# Antibody Fv designs against the sulfurtransferase TusA

Target, TusA from Hyphomicrobiales: MTDETALDLDLSGLKCPLPVLRTAKALRGLPEGARLRVSCTDPMAAIDIPNLVRETGDRLDATERDGPLLRFTIRRGGAGPDPAG

Starting Fv: VH: QVQLVQSGGEVKKPGASVKVSCKASGYISEDDLISWVRQAPGQGLEWMGWITPYVDFRKYAQKVQGRVSMTIDTHTSTANMELRSLRSDDTAVYYCAKGDVWDYFDEDEDSEEVWGQGTTVTVSS VL: DVVMTQSPLSLPVTLGQPASISCRSSQSLLDSDTNNLLSWFQQRPGQSPRRLIYKASNRDSGVPDRFSGSGSGTDFTLKISRVEAEDVGVYYCMQELHLPYTFGGGTKVEIK

Modelled complex:
């Protein structure tokens, strides 16, 4: 468990492109190893957030669904000692 | 103030492609949003899509999805829109517009949007 | 697609008099941050469009204060407090909440 920095970002009710833009802004402000958990209700986020994480080189640790709610757990610092794929 | 200068008008045949360029006199920064809008002769405005270099993110109108590509070269401060498989109903004036991505979607202070002069594309059968 | 309906389609006005243009959306334009994502554009004869108002009521930089926008949800209004000769042109509303973004059909303002 990394306890260095963790941030919860509630983007429920926001529509494209805000979930992507705000997630990217939050990731840019986090140190390597930090965790970001993003909550979204826009169906486009199911495609757009994983694509964003791939492009930033960060790591998508989990995707959860609860009805219309999507939650993404992202690890900052994909270029660290354990790079994503 | 930043100005957008678009490429010259073009006459094309059905089935061809067209590439319209849009050059900013200043920088196109990572936080800019470039939108493309067209206007058929005597008609209103139709949104085609937008692109931002911020996280390389773009969205296209469904009507042109699959036929359109929008790119930004931040080194040359030039946005490009390519429309393929042209049809006569693609005859229009094509405009680019530039604004701050955060002004559109998140936060604003004093917002400003700049438009290019338009590029006439004529598709003749 | 969200349908944007403008009225009137043609608006002859007298110089110095007020003008009012209506825009109705088939779906609410209010986002969860309570912003109304509705813009107003002016297109003078032979010119490119110019944004006047964003988020329903905010004037773009350099837009004269005789232009004002109001409304929420599905009903929006653009007002010109005193029409000047340079205000001749076509005015469009546009919604920016639901992809694909859509414009109204336009309102032609002309001096009678």
């Amino acid at each position: 468990m990394t306890d260095e920095t963790a941030l919860d970002l509630d983007l429920s009710g926001l529509k494209c492109p805000l979930p992507v833009l705000r997630t990217a802004k939050a990731l840019r402000g986090l140190p390597e190893g930090a965790r970001l958990r993003v909550s979204c209700t826009d169906p486009m986020a199911a495609i757009d957030i994983p694509n964003l994480v791939r492009e930033t080189g960060d790591r998508l640790d989990a995707t959860e669904r609860d009805g219309p709610l999507l939650r993404f757990t992202i690890r900052r610092g994909g270029a660290g000692p354990d790079p994503a794929g | 103030q930043v100005q957008l200068v678009q490429s010259g008008g073009e006459v094309k045949k059905p089935g061809a492609s067209v590439k319209v360029s849009c050059k900013a006199s200043g920088y196109i920064s990572e936080d800019d949003l470039i939108s493309w809008v067209r206007q058929a002769p005597g008609q209103g405005l139709e949104w085609m899509g937008w692109i931002t270099p911020y996280v390389d993110f773009r969205k296209y109108a469904q009507k042109v999805q699959g036929r359109v590509s929008m790119t930004i070269d931040t080194h040359t401060s030039t946005a490009n829109m390519e429309l393929r498989s042209l049809r006569s109903d693609d005859t229009a004036v094509y405009y680019c517009a530039k604004g701050d991505v955060w002004d559109y979607f998140d936060e604003d202070e004093d917002s400003e949007e700049v438009w290019g002069q338009g590029t006439t594309v004529t598709v003749s059968s | 697609d969200v349908v944007m309906t403008q009225s009137p389609l043609s608006l002859p006005v007298t110089l110095g008099q007020p003008a009012s243009i209506s825009c109705r959306s088939s779906q609410s334009l209010l986002d969860s941050d309570t912003n109304n994502l509705l813009s107003w554009f002016q297109q003078r004869p032979g010119q490119s469009p110019r944004r006047l108002i964003y988020k329903a009521s905010n004037r773009d930089s350099g837009v004269p204060d005789r232009f004002s926008g109001s409304g929420s949800g599905t009903d929006f209004t653009l007002k010109i407090s005193r029409v000047e000769a340079e205000d001749v042109g076509v005015y469009y509303c546009m919604q920016e909440l639901h992809l694909p973004y859509t414009f109204g059909g336009g309102t032609k303002v002309e001096i009678k």

The site spans the target's S12–P17 loop and helical residues within L18–R28 and M44–E55. Numbering is sequential along each chain, and residues without a heavy-chain or light-chain label, other than named changes, are the target's. All structures and shifts in binding are computed, not measured. Each design modifies the parent sequence, the best so far.

## Design 1

Heavy-chain V55P, D56T and V101I accompany light-chain S32L. The old residues respectively touch L52, sit near like-charged E55, touch L21 and hydrogen-bond to G13's backbone. Put simply, these changes are predicted to make the Fv stick far less tightly. No reliable pose emerges, leaving the cause unclear.

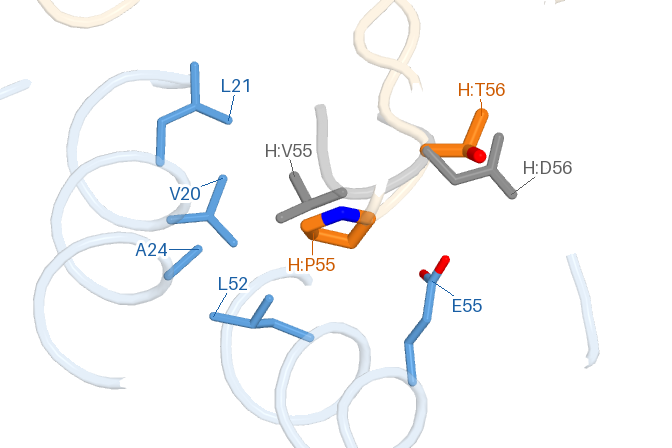
Heavy-chain V55P and D56T near L52 and E55, with old side chains gray, new ones orange and target residues blue. Each close-up shows one of several predicted models, with close polar atoms joined by dashes; only those that persist from model to model count as bonds in the text.

## Design 2

Heavy-chain Y54F removes a hydroxyl from a residue hydrogen-bonded to R28 and K25's backbone, while light-chain D33Y replaces a salt-bridge partner of R22. It seems from the model that this variant binds less strongly than the parent sequence. The new rings pack against A24 and R28, and L14 and R22, respectively. In this background, packing may not repay the three lost polar bonds.

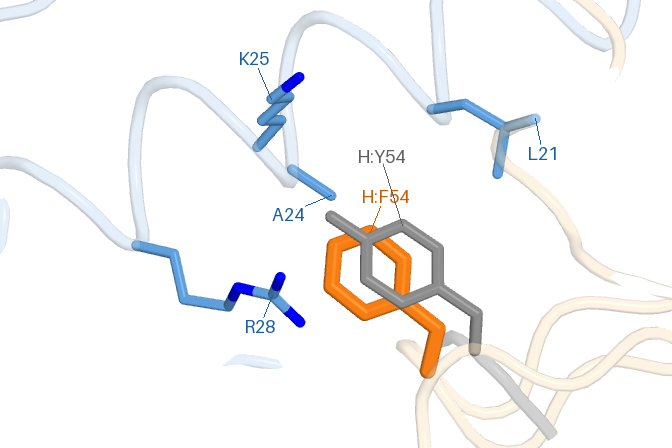
Heavy-chain Y54F beside A24, K25 and R28.

## Design 3

Heavy-chain Y54F and light-chain D33Y return with heavy-chain F57M and V101A. Heavy-chain F57 contacts C16, P17, V20 and D48, and heavy-chain V101 contacts L21. Following these changes, the target is expected to be bound far worse. The pose is uncertain, though alanine would offer L21 less hydrophobic surface.

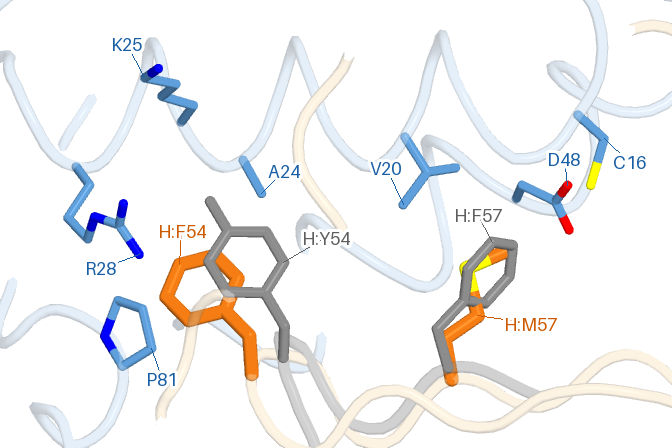
Heavy-chain Y54F and F57M with V20, A24, R28 and D48.

## Design 4

Heavy-chain E30Y and F105I replace residues that respectively graze R28 and cover P17 and L18. Light-chain D33E and L97E alter partners of R22 and K15. Binding-wise, the variant is predicted to be severely impaired. Without a dependable pose, contacts cannot explain why.

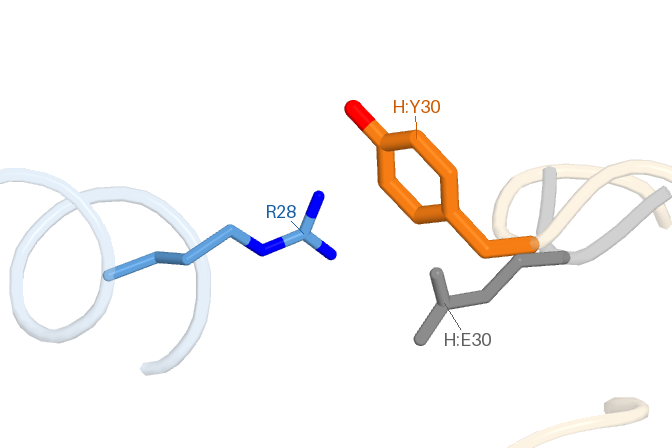
Heavy-chain E30Y near R28, overlaid on the earlier pose.

## Design 5

Heavy-chain Y54F and F105I, at the R28 and P17/L18 contacts, join light-chain L97Y and H98D, where both old residues touch K15. Put simply, the set is predicted to make the Fv stick more tightly, and all four changes carry forward.

Light-chain D98 forms a salt bridge with K15, which light-chain Y97 also touches. Heavy-chain F54, I105 and Y104 gather around L21, the last also covering P17, while heavy-chain D106 trades R22 for K25. Charge pairing and hydrophobic burial probably help, but no single change can be credited.

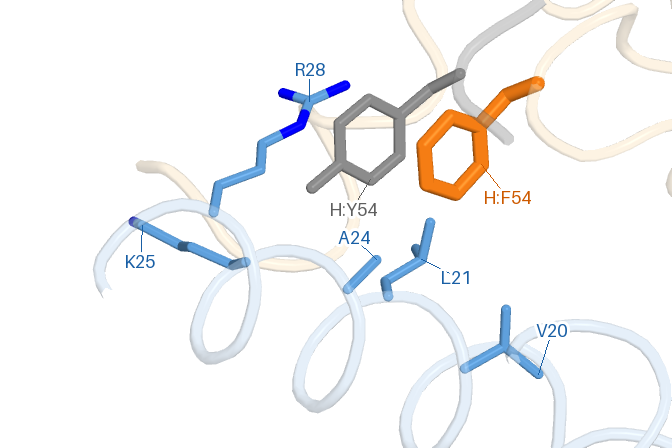
Heavy-chain Y54F near L21, A24 and R28.

## Design 6

Heavy-chain I105Q replaces a contact with L21 and R22, and light-chain S32V replaces a residue now hydrogen-bonded to S12's backbone. It seems this variant binds less strongly than the parent sequence in the model. Glutamine keeps only R22, and valine touches G13 and L14 without the hydrogen bond. A polar amide may suit the L21 patch poorly.

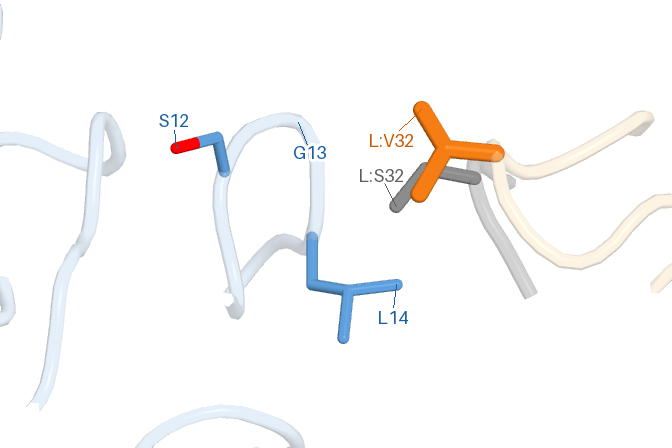
Light-chain S32V beside S12, G13 and L14.

## Design 7

Heavy-chain V101W enlarges an L21 contact. Light-chain D31E and D33M alter two L14 contacts, the second also paired with R22, and light-chain Y101L replaces a ring brushing C16 and P17. Following these changes, the target is predicted to be bound much worse. Glutamate takes over the R22 salt bridge, but the methionine and leucine make no lasting contact. Tryptophan may crowd L21, which heavy-chain F54 no longer reaches.

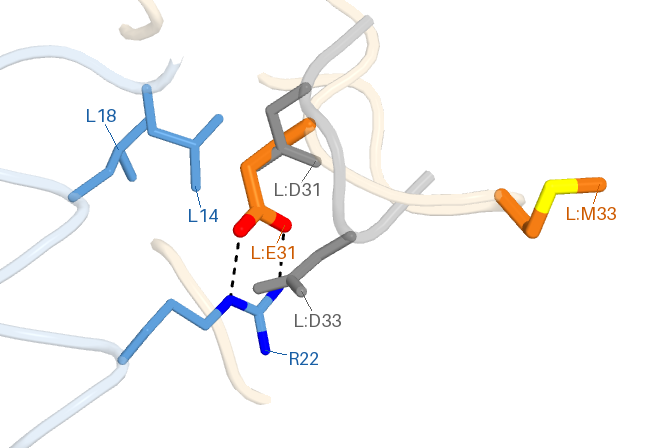
Light-chain D31E and D33M near L14, L18 and R22, with the old binder overlaid on the new pose.

## Design 8

Heavy-chain W50F, F54I, K59V and V101M alter partners of P17, L21/A24, C16/D48 and L21, respectively. Binding-wise, the modelled variant is greatly impaired. Phenylalanine and methionine keep their predecessors' contacts, but isoleucine only skims R28, and valine cannot pair with D48. Losing both the ring on L21 and the salt bridge plausibly contributes.

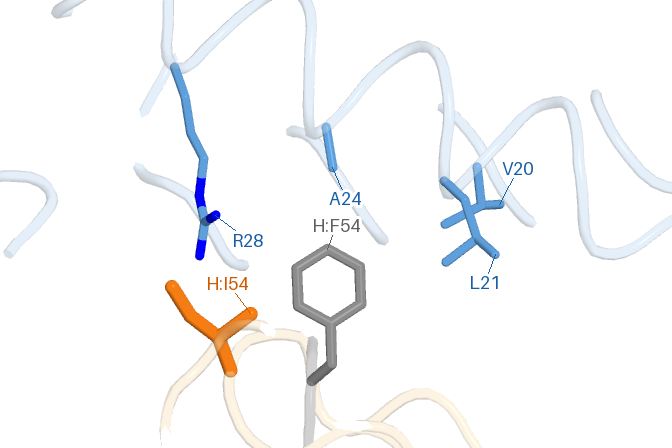
Heavy-chain F54I with L21, A24 and R28.

## Design 9

Heavy-chain F54Y, D56R and F57K change residues facing L21/A24, E55 and P17/V20/D48. Light-chain Q27Y lies off the interface. Put simply, these changes should make the Fv stick far less tightly, by prediction. Tyrosine regains the K25 hydrogen bond, arginine pairs with E55, and the new lysine takes D48 from heavy-chain K59. These bonds apparently cannot offset reduced packing on P17.

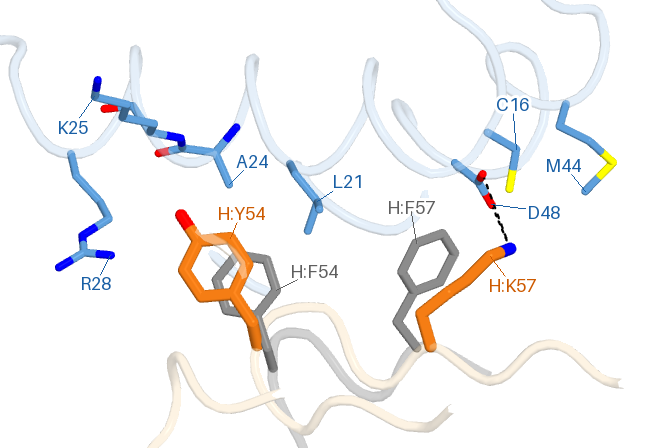
Heavy-chain F54Y and F57K with L21, K25, R28 and D48.

## Design 10

Heavy-chain D31Y and light-chain Y101V replace residues in marginal contact with R28 and C16/P17, respectively. It seems the variant's predicted binding is far weaker than the parent sequence's. The new tyrosine hydrogen-bonds to R28, but valine loses touch with the target, and light-chain contacts with S12 and M44 disappear. The removed ring may support neighboring loops.

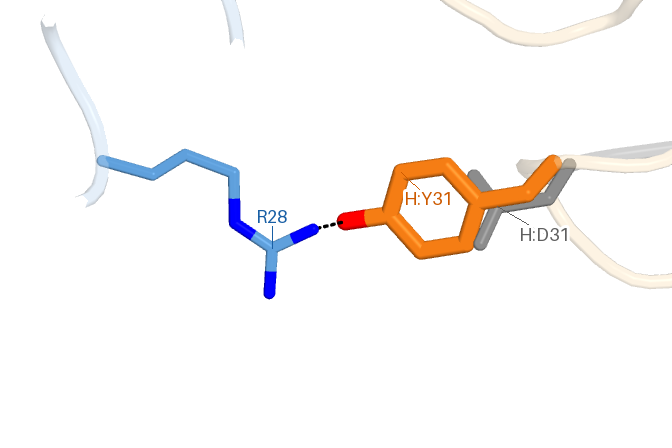
Heavy-chain D31Y beside R28.

## Design 11

Heavy-chain F57V and Y104M replace rings on P17/V20/D48 and P17/L21. Light-chain Q27D and Y101F affect residues with little or no target contact. Following these changes, the target is expected to be bound far worse. Methionine keeps both contacts and adds L18, while the other three make no persistent contact. Valine is probably too short to reach V20.

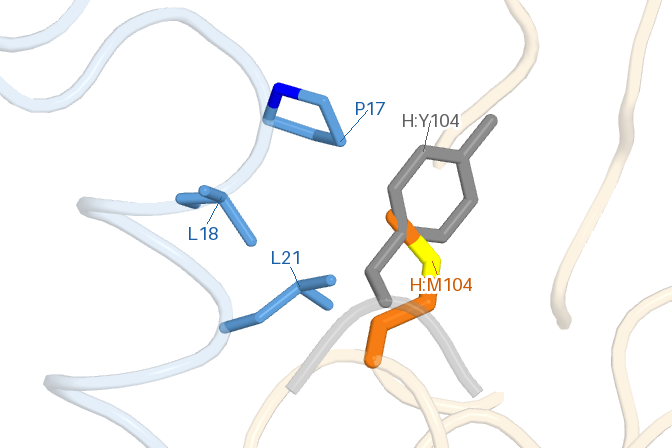
Heavy-chain Y104M against P17, L18 and L21.

## Design 12

Light-chain D31Y and Y97D alter contacts with L14 and K15. Binding-wise, the variant is predicted to be badly impaired. Tyrosine adds L18 and a hydrogen bond to R22, and aspartate pairs with K15. However, heavy-chain V101 leaves L21 and heavy-chain Y104 leaves P17, suggesting that local gains come at the expense of central packing.

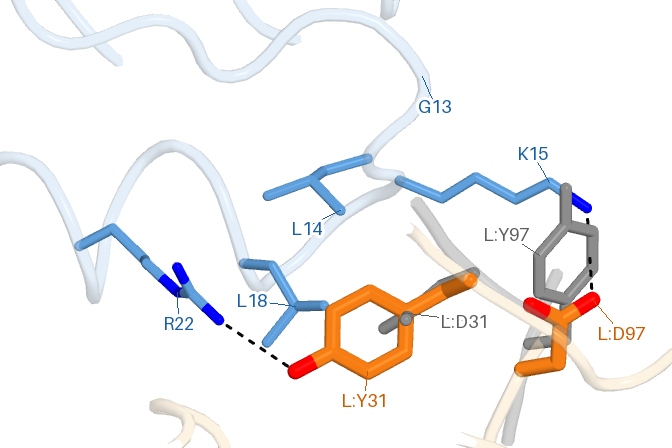
Light-chain D31Y and Y97D with L14, K15, L18 and R22.

## Design 13

Heavy-chain F54E and D106F replace a ring on L21/A24 and the salt-bridge partner of K25. Put simply, the pair is predicted to make the Fv stick much less tightly. Neither new residue holds a contact. The likely problem is mismatched chemistry: charge at a hydrophobic patch, and a nonpolar ring where charge was paired.

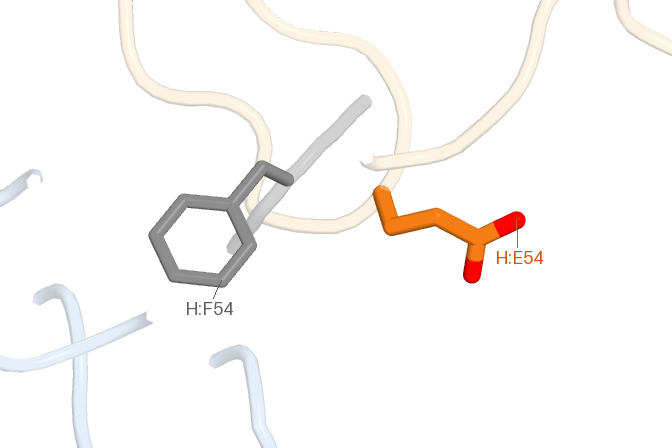
Heavy-chain F54E, with the old binder overlaid on the new pose and no target residue close enough to draw.

## Design 14

Heavy-chain D31N, V55L, F57Y and I105V alter residues near R28, L52/E55, P17/V20/D48 and L21/R22, respectively. It seems from the prediction that this variant binds less strongly than the parent sequence. Leucine adds V20 and tyrosine hydrogen-bonds to D48, but heavy-chain K59 loses its salt bridge and light-chain L99 leaves C16 and M44. The hydroxyl may compete with the lysine for D48.

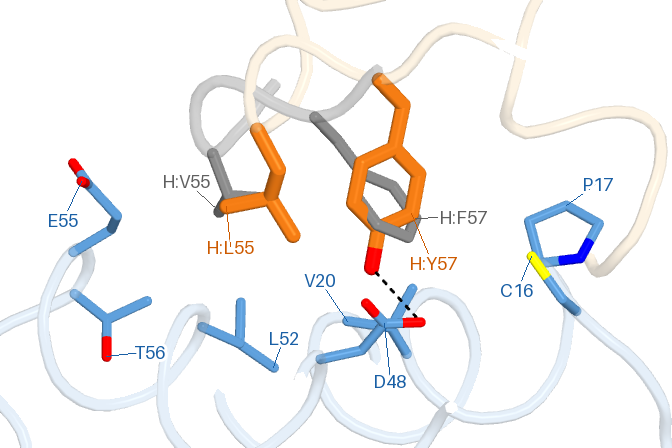
Heavy-chain F57Y and V55L with V20, D48, L52 and E55.

## Design 15

Heavy-chain V55N and I105L change contacts with L52/E55 and L21/R22. Light-chain L37Y and Y97Q replace residues that graze L18 and pack against K15. Following these changes, the target is predicted to be bound far worse. The model finds no trustworthy pose, so the reason stays open.

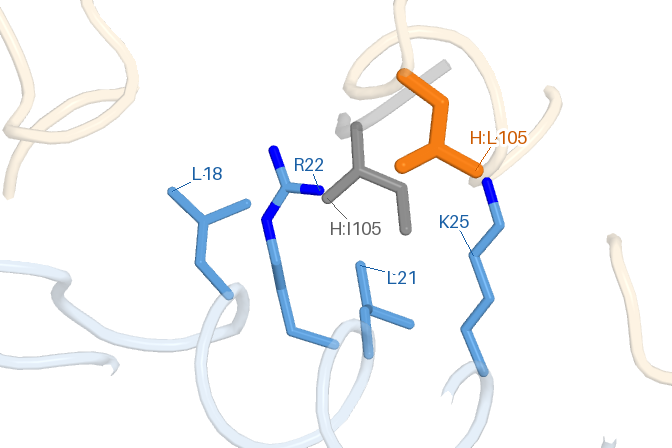
Heavy-chain I105L near L21 and R22, overlaid on the earlier pose.

## Design 16

Heavy-chain F57M replaces the ring on P17, V20 and D48, and light-chain D33Y replaces the acid touching L14 and paired with R22. Binding-wise, the variant is predicted to be improved, and both changes are kept. Methionine retains only V20, while tyrosine spreads across L11, L14 and R22. That broader packing may outweigh the lost salt bridge and the lost light-chain S32 hydrogen bond. Both changes also appear in design 3, so their effect likely depends on the surrounding residues.

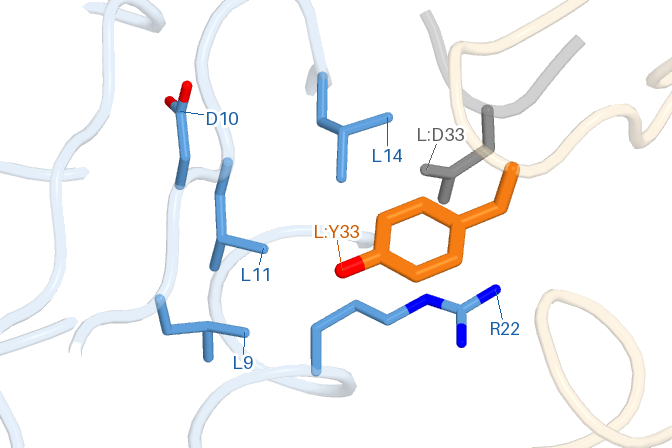
Light-chain D33Y against L11, L14 and R22.

## What the predictions favor

Design 16 is the best overall: VH: QVQLVQSGGEVKKPGASVKVSCKASGYISEDDLISWVRQAPGQGLEWMGWITPFVDMRKYAQKVQGRVSMTIDTHTSTANMELRSLRSDDTAVYYCAKGDVWDYIDEDEDSEEVWGQGTTVTVSS VL: DVVMTQSPLSLPVTLGQPASISCRSSQSLLDSYTNNLLSWFQQRPGQSPRRLIYKASNRDSGVPDRFSGSGSGTDFTLKISRVEAEDVGVYYCMQEYDLPYTFGGGTKVEIK

It carries heavy-chain Y54F, F57M and F105I and light-chain D33Y, L97Y and H98D. Its predicted binding is far better than the starting Fv's, with a moderately confident interface.

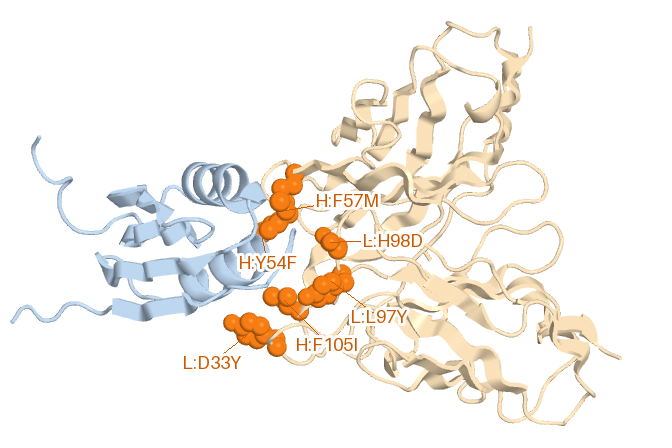
The final complex, with target pale blue, binder pale orange and changed side chains as orange spheres.

The predictions favor a hydrophobic center. Heavy-chain F54, V101, W102, Y104 and I105 surround L21, heavy-chain W50 and Y104 cover P17, and heavy-chain M57 reaches V20. Light-chain Y33 extends the packing to L11 and L14. Around this center, they favor complementary charges: heavy-chain K59 with D48, heavy-chain D106 with K25, and light-chain D98 with K15, beside light-chain Y97.

Because changes always come in groups, the cautions are tentative. Avoid charge at heavy-chain 54 or 57, a short side chain at heavy-chain 57, a polar one at heavy-chain 105, and replacement of light-chain Y101. Above all, avoid gaining peripheral polar bonds at the cost of packing on P17 and L21 or the salt bridge to D48.